Biochemist: The target is the Ribonucleases P/MRP subunit Pop8-like domain-containing protein from Serendipita vermifera MAFF 305830, and the binder is an antibody Fv with a heavy chain (HC) and a light chain (LC).
The target sequence, possibly one domain of the protein, is: MPRSKTKPAHRDSLTRLRLTVTPPSKDELLLRQTIQQALEQTFGLSRAFTYFDFVVNETDSDEIVIQVATLDASYFTAALAAFSGHNTFSVKEQVDFLPED
The starting Fv is: VH: EVQLQESGPSLVKPSQTLSLTCSVTGDSVDSISWSWIRKFPGNKLEYMGYILYDGDTNYHPSLKSRISITRDTSKNQHYLQLSSVTTEDTATYYCANSSDHYWGEGTLVTVSA VL: DIVLTQSPATLSVTPGDSVSLSCRASQSIGSVLHWYQQKSHESPRLLIKYASERLSGIPSRFSGSGSGTDFTLSINSVETEDFGMYFCQQRQVLPLTFGGGTKLEIK

Co-folded model of the target and the binder:
């Protein structure tokens, strides 16, 4: 099933995924490229550039938070769980919500 | 806190290779990816490229035939080489961390005969 | 390459005025847009990441909004230290690109 490559429409629900990164990293270029590689490895090039944002995270240095369209969340969780590389990811928390306005 | 400092010659002749070093100090276990950005006269910024943890690089397509970004992780340094320079490469050159949150002070490089 | 068009090129204002700076992308970049301030003789300073996320230590008078192709940096009640250049940067599509900048200057 094709997924949106743009930010979700105003009424679409969003999902925040809190991820533990092992080994810890806050390197945004590396993490963005790694997440895109994970999507590509599991679902092919058409998924590699699926929209996501990094969200400001006030918690531990080994965690990052990404925000995705809820319809795409299962692609991210599956791709990150399957990914084998220098950094590995585990989902610590998943929260769905509707954006205000 | 992370500090970045560029070093290298401030004057380079046309057709030569511009070589700059970025020295990184401070306690930053979170980032080993670095980038080079330049600012032309007239305030135009260009993202030249970056080097990642595993040594993989990404370069601006217009520079791809002339640019090399390398690193020495044991020295906490990364390097820019730009070959076959012209006066159009005159700019202030910055290094920055992967999130572009920490920038070096910048070094003006003038390409002139 | 994604072109970011910033407007206006120059804003002349009096301290206390509120202003909006525009950045328009040539194609959708989601919300993956950053805003930088650069004062004379200084390196760029990251103000806003991901269109709306203000960095720690950035005054609350700065705010960002937008998604897709249209983005705005707002400064509510400009202070004298705010004068300088403002750049947007997109990080969604390689190569990473900057806008041409808006100069905020005293009237």
């Amino acid at each position: 099933m094709p997924r949106s490559k743009t930010k979700p429409a105003h009424r679409d629900s969003l999902t925040r995924l809190r991820l533990t990164v092992t080994p810890p990293s806050k390197d945004e270029l590396l993490l963005r490229q790694t997440i895109q590689q994970a999507l590509e490895q599991t679902f092919g090039l058409s998924r590699a550039f699926t929209y996501f944002d990094f969200v400001v995270n006030e918690t531990d240095s080994d965690e990052i938070v990404i925000q995705v369209a809820t319809l795409d969340a299962s692609y991210f969780t599956a791709a990150l769980a399957a990914f084998s590389g220098h950094n590995t990811f585990s989902v610590k928390e998943q929260v769905d919500f509707l954006p205000e306005d | 806190e992370v500090q970045l400092q560029e070093s290298g010659p401030s004057l380079v002749k046309p057709s030569q290779t511009l070589s700059l070093t970025c020295s990184v100090t401070g306690d930053s276990v979170d980032s080993i990816s670095w980038s080079w950005i330049r600012k032309f006269p007239g305030n135009k910024l260009e993202y030249m490229g970056y080097i990642l943890y595993d040594g993989d690089t990404n370069y601006h397509p217009s520079l791809k035939s002339r640019i090399s970004i390398t690193r020495d992780t044991s020295k906490n340094q990364h390097y820019l080489q730009l070959s076959s320079v012209t006066t159009e490469d005159t700019a202030t050159y910055y290094c920055a961390n992967s999130s572009d949150h920490y920038w070096g002070e910048g070094t003006l490089v003038t390409v002139s005969a | 390459d994604i072109v970011l068009t910033q407007s206006p090129a120059t804003l002349s204002v009096t301290p206390g005025d509120s202003v909006s700076l525009s950045c328009r992308a040539s194609q959708s970049i989601g919300s993956v847009l950053h805003w930088y301030q650069q004062k004379s003789h200084e390196s760029p300073r990251l103000l806003i990441k991901y269109a709306s996320e203000r960095l720690s230590g950035i005054p609350s008078r700065f705010s960002g909004s937008g998604s897709g192709t249209d983005f705005t940096l707002s400064i509510n009640s400009v202070e004298t230290e705010d004068f300088g250049m403002y750049f947007c940067q997109q990080r969604q599509v390689l190569p990473l690109t900057f806008g041409g900048g808006t100069k905020l200057e005293i009237k």
All the structures and outcomes here are computed, with binding predicted from a model's own score of the interface, and none of it is measured. Residues are numbered straight along each chain, not by an antibody scheme. The first mutant has one change, HC S98L in CDR-H3. What does S98 touch beforehand, and what does leucine do?

Structural biologist: We can't say what S98 touches, because the model doesn't settle on a placement for the starting Fv. The mutant is less likely to bind, by the model, so the start remains the parent. L98 has no reliable placement either. One inference is that this loop prefers a polar side chain to a greasy one.

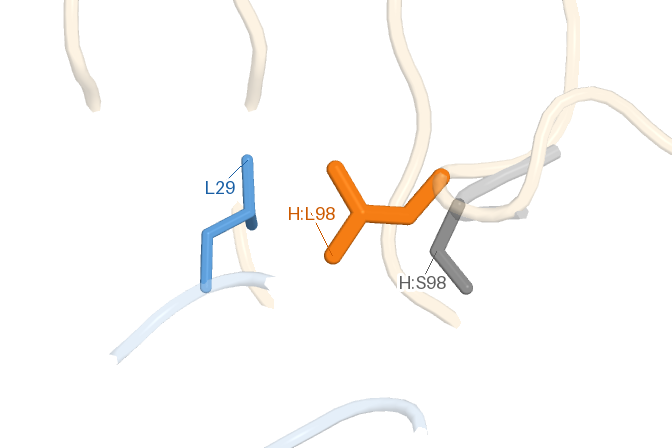
HC S98L near the target's L29, with the old side chain in gray, the new one in orange and the target's residue in blue. Each close-up shows one of several predicted models, with close polar atoms joined by dashes; the text goes by what most predictions agree on, which may be fewer bonds.

Biochemist: The next mutant pairs HC Y50M in CDR-H2 with LC Q92E in CDR-L3. The parent's contacts are still unknown. One change removes an aromatic ring, and the other turns a neutral amide into an acid. What follows?

Structural biologist: Predicted affinity falls, and the parent stays. The mutant's pose is as uncertain as the parent's, so the contacts explain nothing, and the loss can't be assigned to either change.

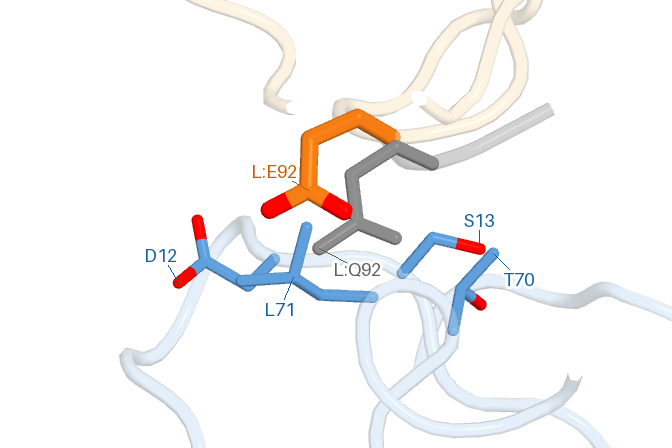
LC Q92E, with the target's D12, S13, T70 and L71 drawn.

Biochemist: Now three changes together: HC L52M in CDR-H2, LC Y50Q in CDR-L2 and LC R91Q in CDR-L3. Again, the old contacts are undefined. Does the set help?

Structural biologist: No, it is a predicted loss, and the parent is kept. R91Q removes a positive charge and Y50Q an aromatic ring, but without a dependable interface we can't tell which change matters.

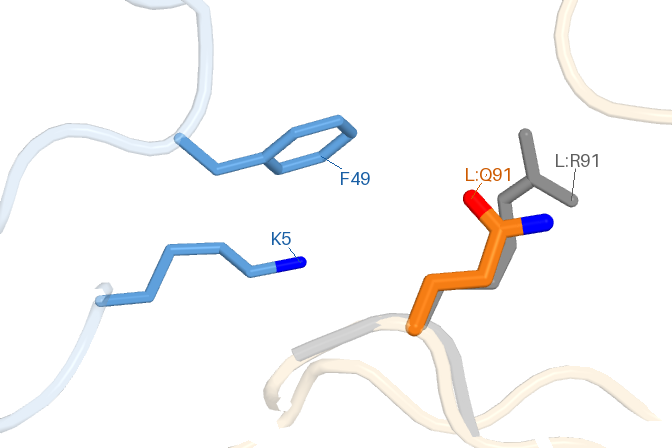
LC R91Q, with the target's K5 and F49 drawn.

Biochemist: Another triple: HC S33K in CDR-H1, HC Y50V in CDR-H2 and LC V32I in CDR-L1. The parent gives no trustworthy contacts for these positions. How does this mutant fare?

Structural biologist: By the model, it is less likely to bind than the parent, which stands. No clear pose emerges. The changes range from a new positive charge at HC 33 to one extra carbon at LC 32, and nothing here separates their effects.

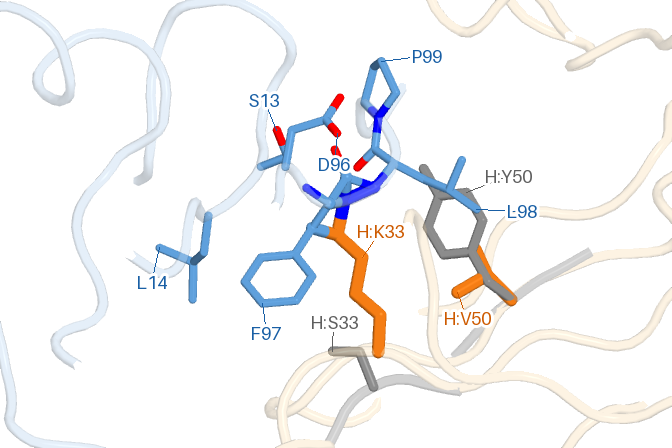
HC S33K and Y50V, with the target's S13, L14, D96, F97, L98 and P99 drawn.

Biochemist: Next is a single change, LC Y50F in CDR-L2. The contacts of Y50 are unresolved, but the two side chains differ only by a hydroxyl. Does that matter?

Structural biologist: It seems to, since the mutant shows a predicted loss and isn't carried forward. With nothing else changed, the inference points to the hydroxyl, although the uncertain pose doesn't show what it would bond to.

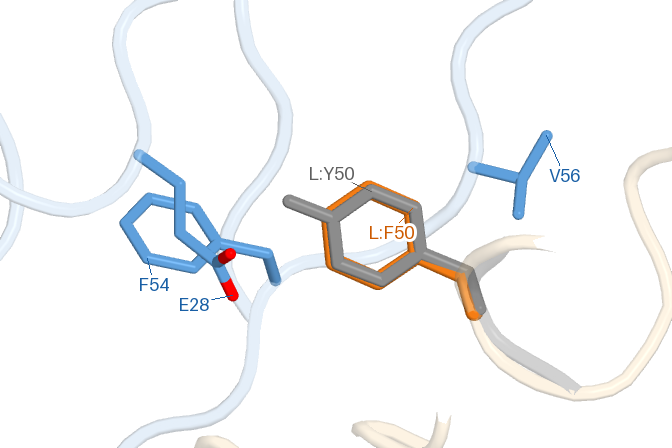
LC Y50F, with the target's E28, F54 and V56 drawn.

Biochemist: The same position changes again, this time as LC Y50K, alongside HC Y53I in CDR-H2. The parent still offers no contacts to compare. What does the pair do?

Structural biologist: Predicted affinity is about level, so the parent stays. Contacts do appear in this mutant. K50 forms a salt bridge with the target's E28, packs against its D53 and hydrogen-bonds to the backbone of F54, while I53 only grazes L30. Opposite charges make the lysine contact sensible, yet the pair brings no net predicted advantage.

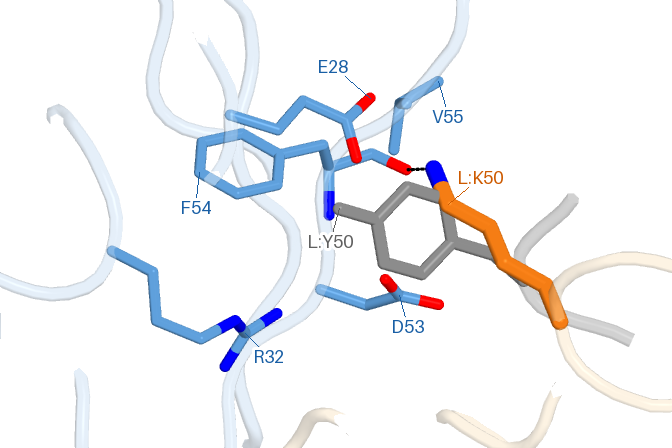
LC Y50K, with the target's E28, R32, D53, F54 and V55 drawn.

Biochemist: Now two light-chain positions become aromatic: S28F in CDR-L1 and V93F in CDR-L3. Neither old side chain has a defined contact. What happens?

Structural biologist: There is a large predicted gain, and this mutant becomes the parent. The model now shows F28 against the target's K7 and Y51, and F93 against F49, T50 and Y51. A likely reason is that the rings suit this partly aromatic stretch of the target. The two changes arrive together, so their shares are unknown.

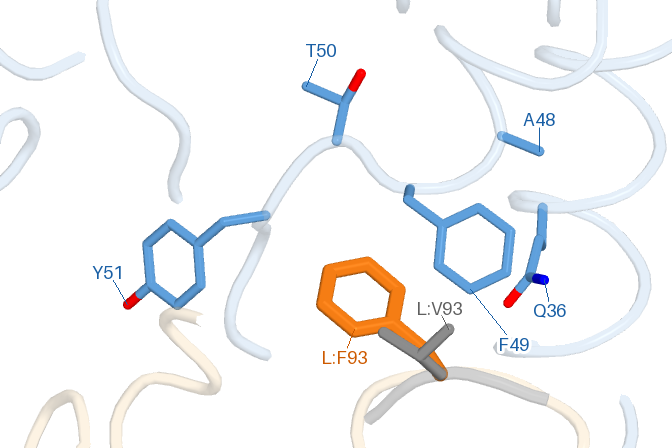
LC V93F, with the target's Q36, A48, F49, T50 and Y51 drawn.

Biochemist: With that parent, the contacts can be read. HC Y53 packs on the target's L30 and H86 and hydrogen-bonds to H86 and N87. LC Q92 hydrogen-bonds to R32 and to the backbone of F52, and packs on Y51. The mutant carries HC Y53F and LC Q92W. Do the larger ring at 92 and the plainer one at 53 work?

Structural biologist: The model predicts a large loss, and the parent is unchanged. The mutant no longer has a pose we can rely on. Phenylalanine lacks tyrosine's hydroxyl and tryptophan lacks glutamine's amide, so lost polar contacts are a plausible cause, though the blame can't be divided.

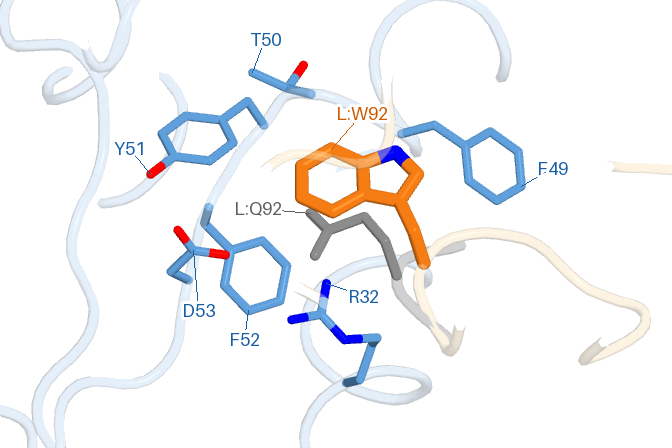
LC Q92W, with the target's R32, F49, T50, Y51, F52 and D53 drawn.

Biochemist: The next three changes are HC I32V in CDR-H1, HC D54P in CDR-H2 and LC I29V in CDR-L1. In the parent, HC I32 has no lasting contact, HC D54 grazes the target's H86 and LC I29 grazes Y51. Can changes at the margins add anything?

Structural biologist: They bring a predicted loss, and the parent holds. P54 actually packs on the target's L30 and H86, V32 remains without a contact, and V29 now brushes D53. Elsewhere, HC L52 reaches Q33, HC S98 bonds to D27 and LC Q92 bonds to D53, while LC V32 leaves R32. The contacts don't account for the result, since more are gained than lost.

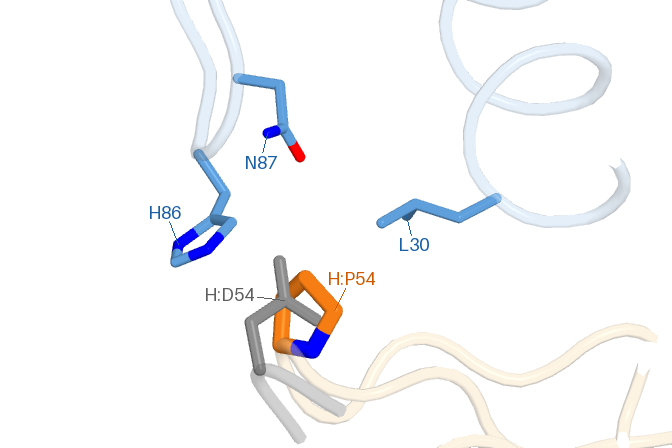
HC D54P, with the target's L30, H86 and N87 drawn.

Biochemist: Two neighbors in CDR-L3 now shrink: LC Q92S and LC F93V. Q92 has its bonds to the target's R32 and the F52 backbone plus packing on Y51, and F93 packs on F49, T50 and Y51. What is left afterwards?

Structural biologist: Less, and the mutant is less likely to bind, by the model, so the parent remains. S92 touches R32 only through its own backbone, V93 packs on F49 alone, and LC V32 loses its packing on R32. Smaller side chains reaching less of the target would fit this, but the pair can't be split.

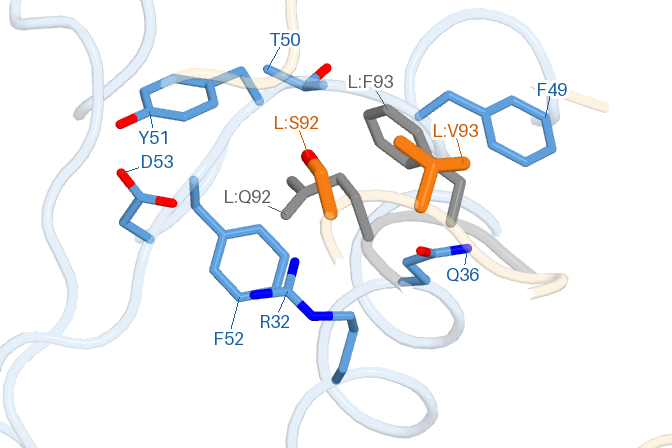
LC Q92S and F93V, with the target's R32, Q36, F49, T50, Y51, F52 and D53 drawn.

Biochemist: A single change next, LC L94F, also in CDR-L3. L94 packs on the target's Q33, and its backbone hydrogen-bonds to Q36. Is a ring tolerated there?

Structural biologist: Predicted affinity rises, and L94F is carried forward in a new parent. Oddly, F94 shows no lasting contact of its own in this model. The backbones of HC S33 and LC Q92 pick up hydrogen bonds to the target's D27 and Q36, respectively. The change acts alone, so the gain belongs to it, but the contacts don't make the reason plain.

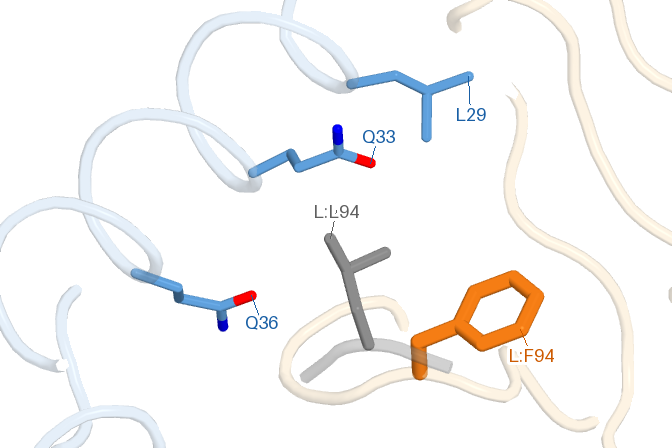
LC L94F, with the target's L29, Q33 and Q36 drawn.

Biochemist: Three changes again: HC Y50F and HC N58V in CDR-H2, and LC E53Q in CDR-L2. HC Y50 packs on the target's L29 and Q33 and hydrogen-bonds to Q33. HC N58 grazes Q33, and LC E53 grazes V56. Does losing the tyrosine hydroxyl hurt here?

Structural biologist: Not in this company: the model gives a large predicted gain, and the mutant becomes the parent. F50 keeps the packing on L29 and Q33 without the hydrogen bond, V58 packs properly on Q33, and Q53 touches nothing lasting. The pose also shifts. HC L52 now meets H86, and HC Y53 packs on P23 and bonds to the H86 backbone, giving up N87. The backbones of LC R91 and Q92 lose their bonds to R32. Better packing in CDR-H2 is a fair inference, but no single change earns the credit.

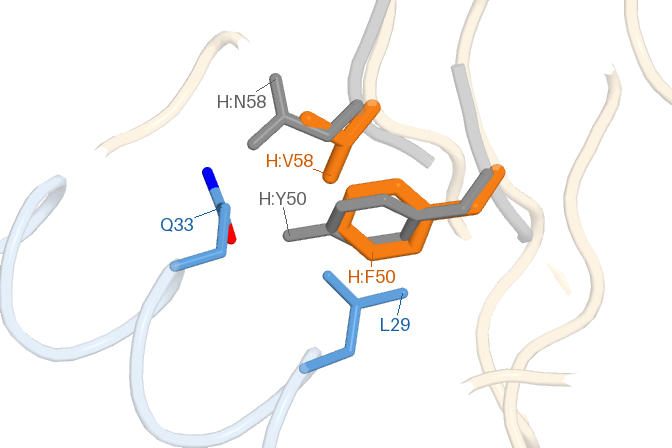
HC Y50F and N58V, with the target's L29 and Q33 drawn.

Biochemist: One of those positions changes again, as HC V58H, together with LC F93L. In this parent V58 packs on the target's Q33, and F93 packs on Q36, F49, T50 and Y51. What do histidine and leucine do?

Structural biologist: Together they cause a large predicted loss, and the parent stays. H58 still packs on Q33, but L93 keeps only F49. The pose moves too: HC Y53 trades P23 and the H86 backbone for the H86 side chain, HC L52 leaves H86, and LC Y50 gains F54. Leucine has no ring, which may explain the lost contacts at 93, though histidine could share the blame.

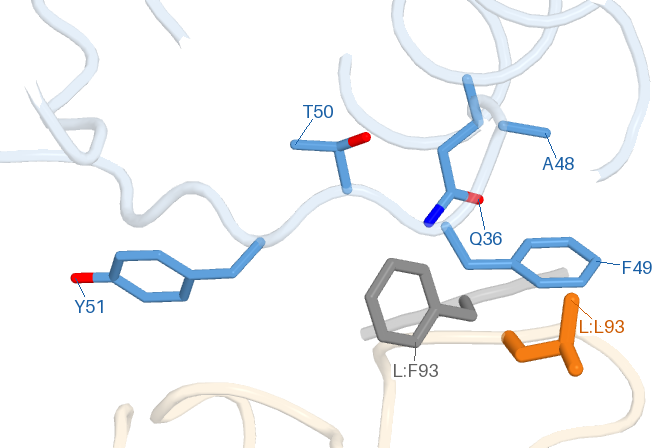
LC F93L, with the target's Q36, A48, F49, T50 and Y51 drawn.

Biochemist: Position 93 is changed once more, LC F93V, now with HC L52Q in CDR-H2. L52 packs on the target's L30 and H86, and F93 has the same four partners as before. Can a polar residue replace that leucine?

Structural biologist: This mutant is far less likely to bind, by the model, and the parent is kept. Q52 holds L30 but loses H86, and V93 is left with F49. New hydrogen bonds form from HC Y53 to N87, HC D54 to H86 and LC S31 to D53. Others vanish: HC Y53 and LC Q92 to the backbones of H86 and F52, and the LC F94 backbone to Q36. Lost nonpolar packing is the likeliest reason, with both changes implicated.

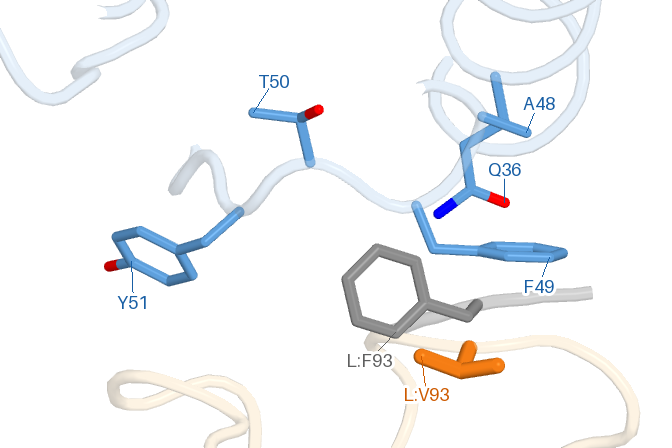
LC F93V, with the target's Q36, A48, F49, T50 and Y51 drawn.

Biochemist: Back to CDR-H3 for a single change, HC S98N. S98 packs on the target's L29. Does a longer polar side chain find more?

Structural biologist: It does, but predicted affinity barely moves, so the parent stays. N98 hydrogen-bonds to D27 and packs on D27 and L29, while LC L96 loses its packing on L29. Gain and loss may simply offset each other.

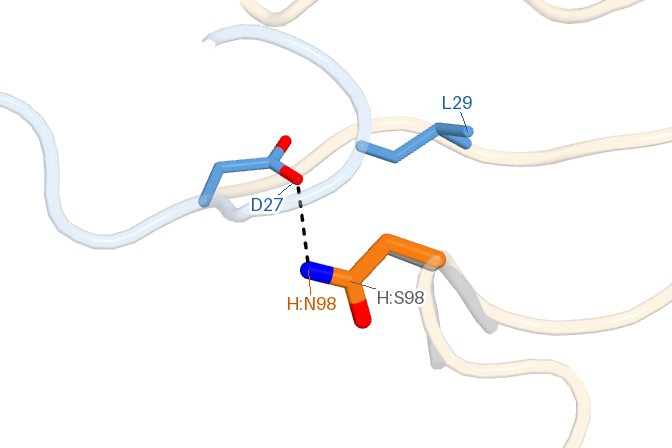
HC S98N, with the target's D27 and L29 drawn.

Biochemist: Then LC F28M in CDR-L1 with LC Q92Y in CDR-L3. F28 packs on the target's Y51, while Q92 bonds to R32 and the F52 backbone and packs on Y51. Is tyrosine at 92 an improvement?

Structural biologist: The pair gives a large predicted loss, and the parent stands. M28 has no lasting contact. Y92 is busy, with side-chain bonds to the backbones of F49, T50 and Y51, packing on F49 and Y51, and a backbone bond to Q36. HC D54 and D56 also gain contacts with H86. But F93 loses T50 and Y51, and the F94 backbone loses Q36. The bulkier tyrosine may be displacing its neighbors, though F28M could contribute.

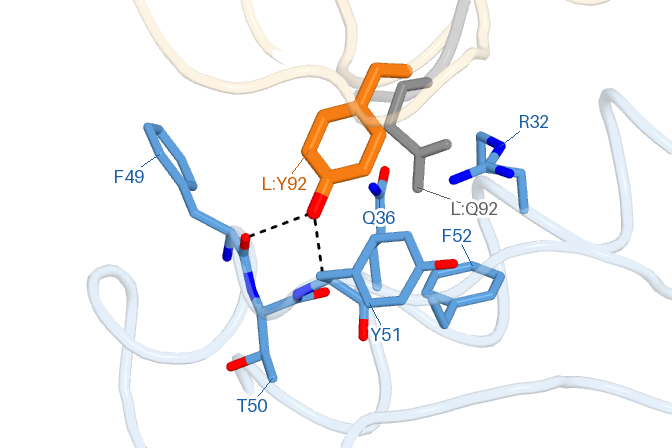
LC Q92Y, with the target's R32, Q36, F49, T50, Y51 and F52 drawn.

Biochemist: That is the last mutant. Which design stands at the end?

Structural biologist: The parent that took HC Y50F, HC N58V and LC E53Q on top of LC S28F, V93F and L94F. It has a large predicted gain over the start, and a confident modelled interface.
Its sequence is: VH: EVQLQESGPSLVKPSQTLSLTCSVTGDSVDSISWSWIRKFPGNKLEYMGFILYDGDTVYHPSLKSRISITRDTSKNQHYLQLSSVTTEDTATYYCANSSDHYWGEGTLVTVSA VL: DIVLTQSPATLSVTPGDSVSLSCRASQFIGSVLHWYQQKSHESPRLLIKYASQRLSGIPSRFSGSGSGTDFTLSINSVETEDFGMYFCQQRQFFPLTFGGGTKLEIK

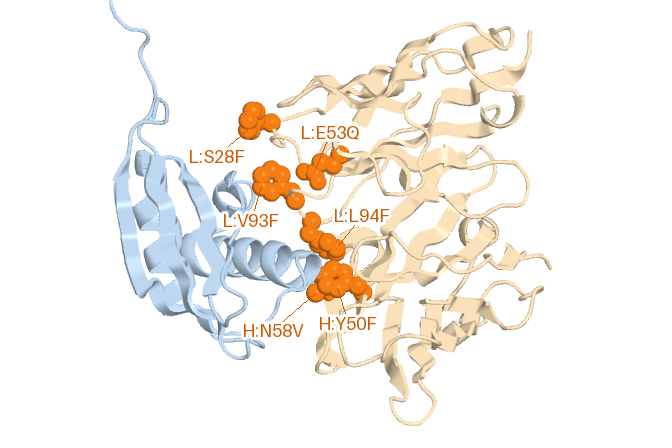
The whole final complex, with the target in pale blue, the binder in pale orange and the side chains that differ from the start as orange spheres.

Biochemist: So what does this target want from a binder?

Structural biologist: The predictions favor an aromatic patch on the light chain. F93 sits on the target's Q36, F49, T50 and Y51, and valine or leucine there always accompanies a loss, though never as the only change. F28 adds Y51, and its evidence is also from paired changes. F94 has the cleanest support, since it helps alone, and in the final model it packs on Q33.

Between those rings, Q92 is worth keeping for its bonds to R32 and the F52 backbone. Acidic, small and bulky aromatic replacements all come with losses, each time beside another change. LC Y50 bonds to E28 in the final model. Removing its hydroxyl alone is unfavorable, while lysine, tested with a partner, is neutral.

On the heavy chain, the predictions favor nonpolar packing in CDR-H2: F50 on L29 and Q33, L52 on L30 and H86, and V58 on Q33. Methionine or valine at 50, glutamine at 52 and histidine at 58 all sit in losing combinations. Y53 brings both a ring and a hydroxyl to the P23, L30 and H86 region, and losing the hydroxyl coincides with a large loss, again in company. At 98, a small polar residue is the safer choice: serine and asparagine are about equal, and leucine, tested in the starting Fv, is worse.

What to avoid, then, is shrinking the light-chain rings, replacing Q92, or putting polar groups into the CDR-H2 packing. Extra contacts alone are a poor guide, because several mutants gain them and still lose predicted affinity.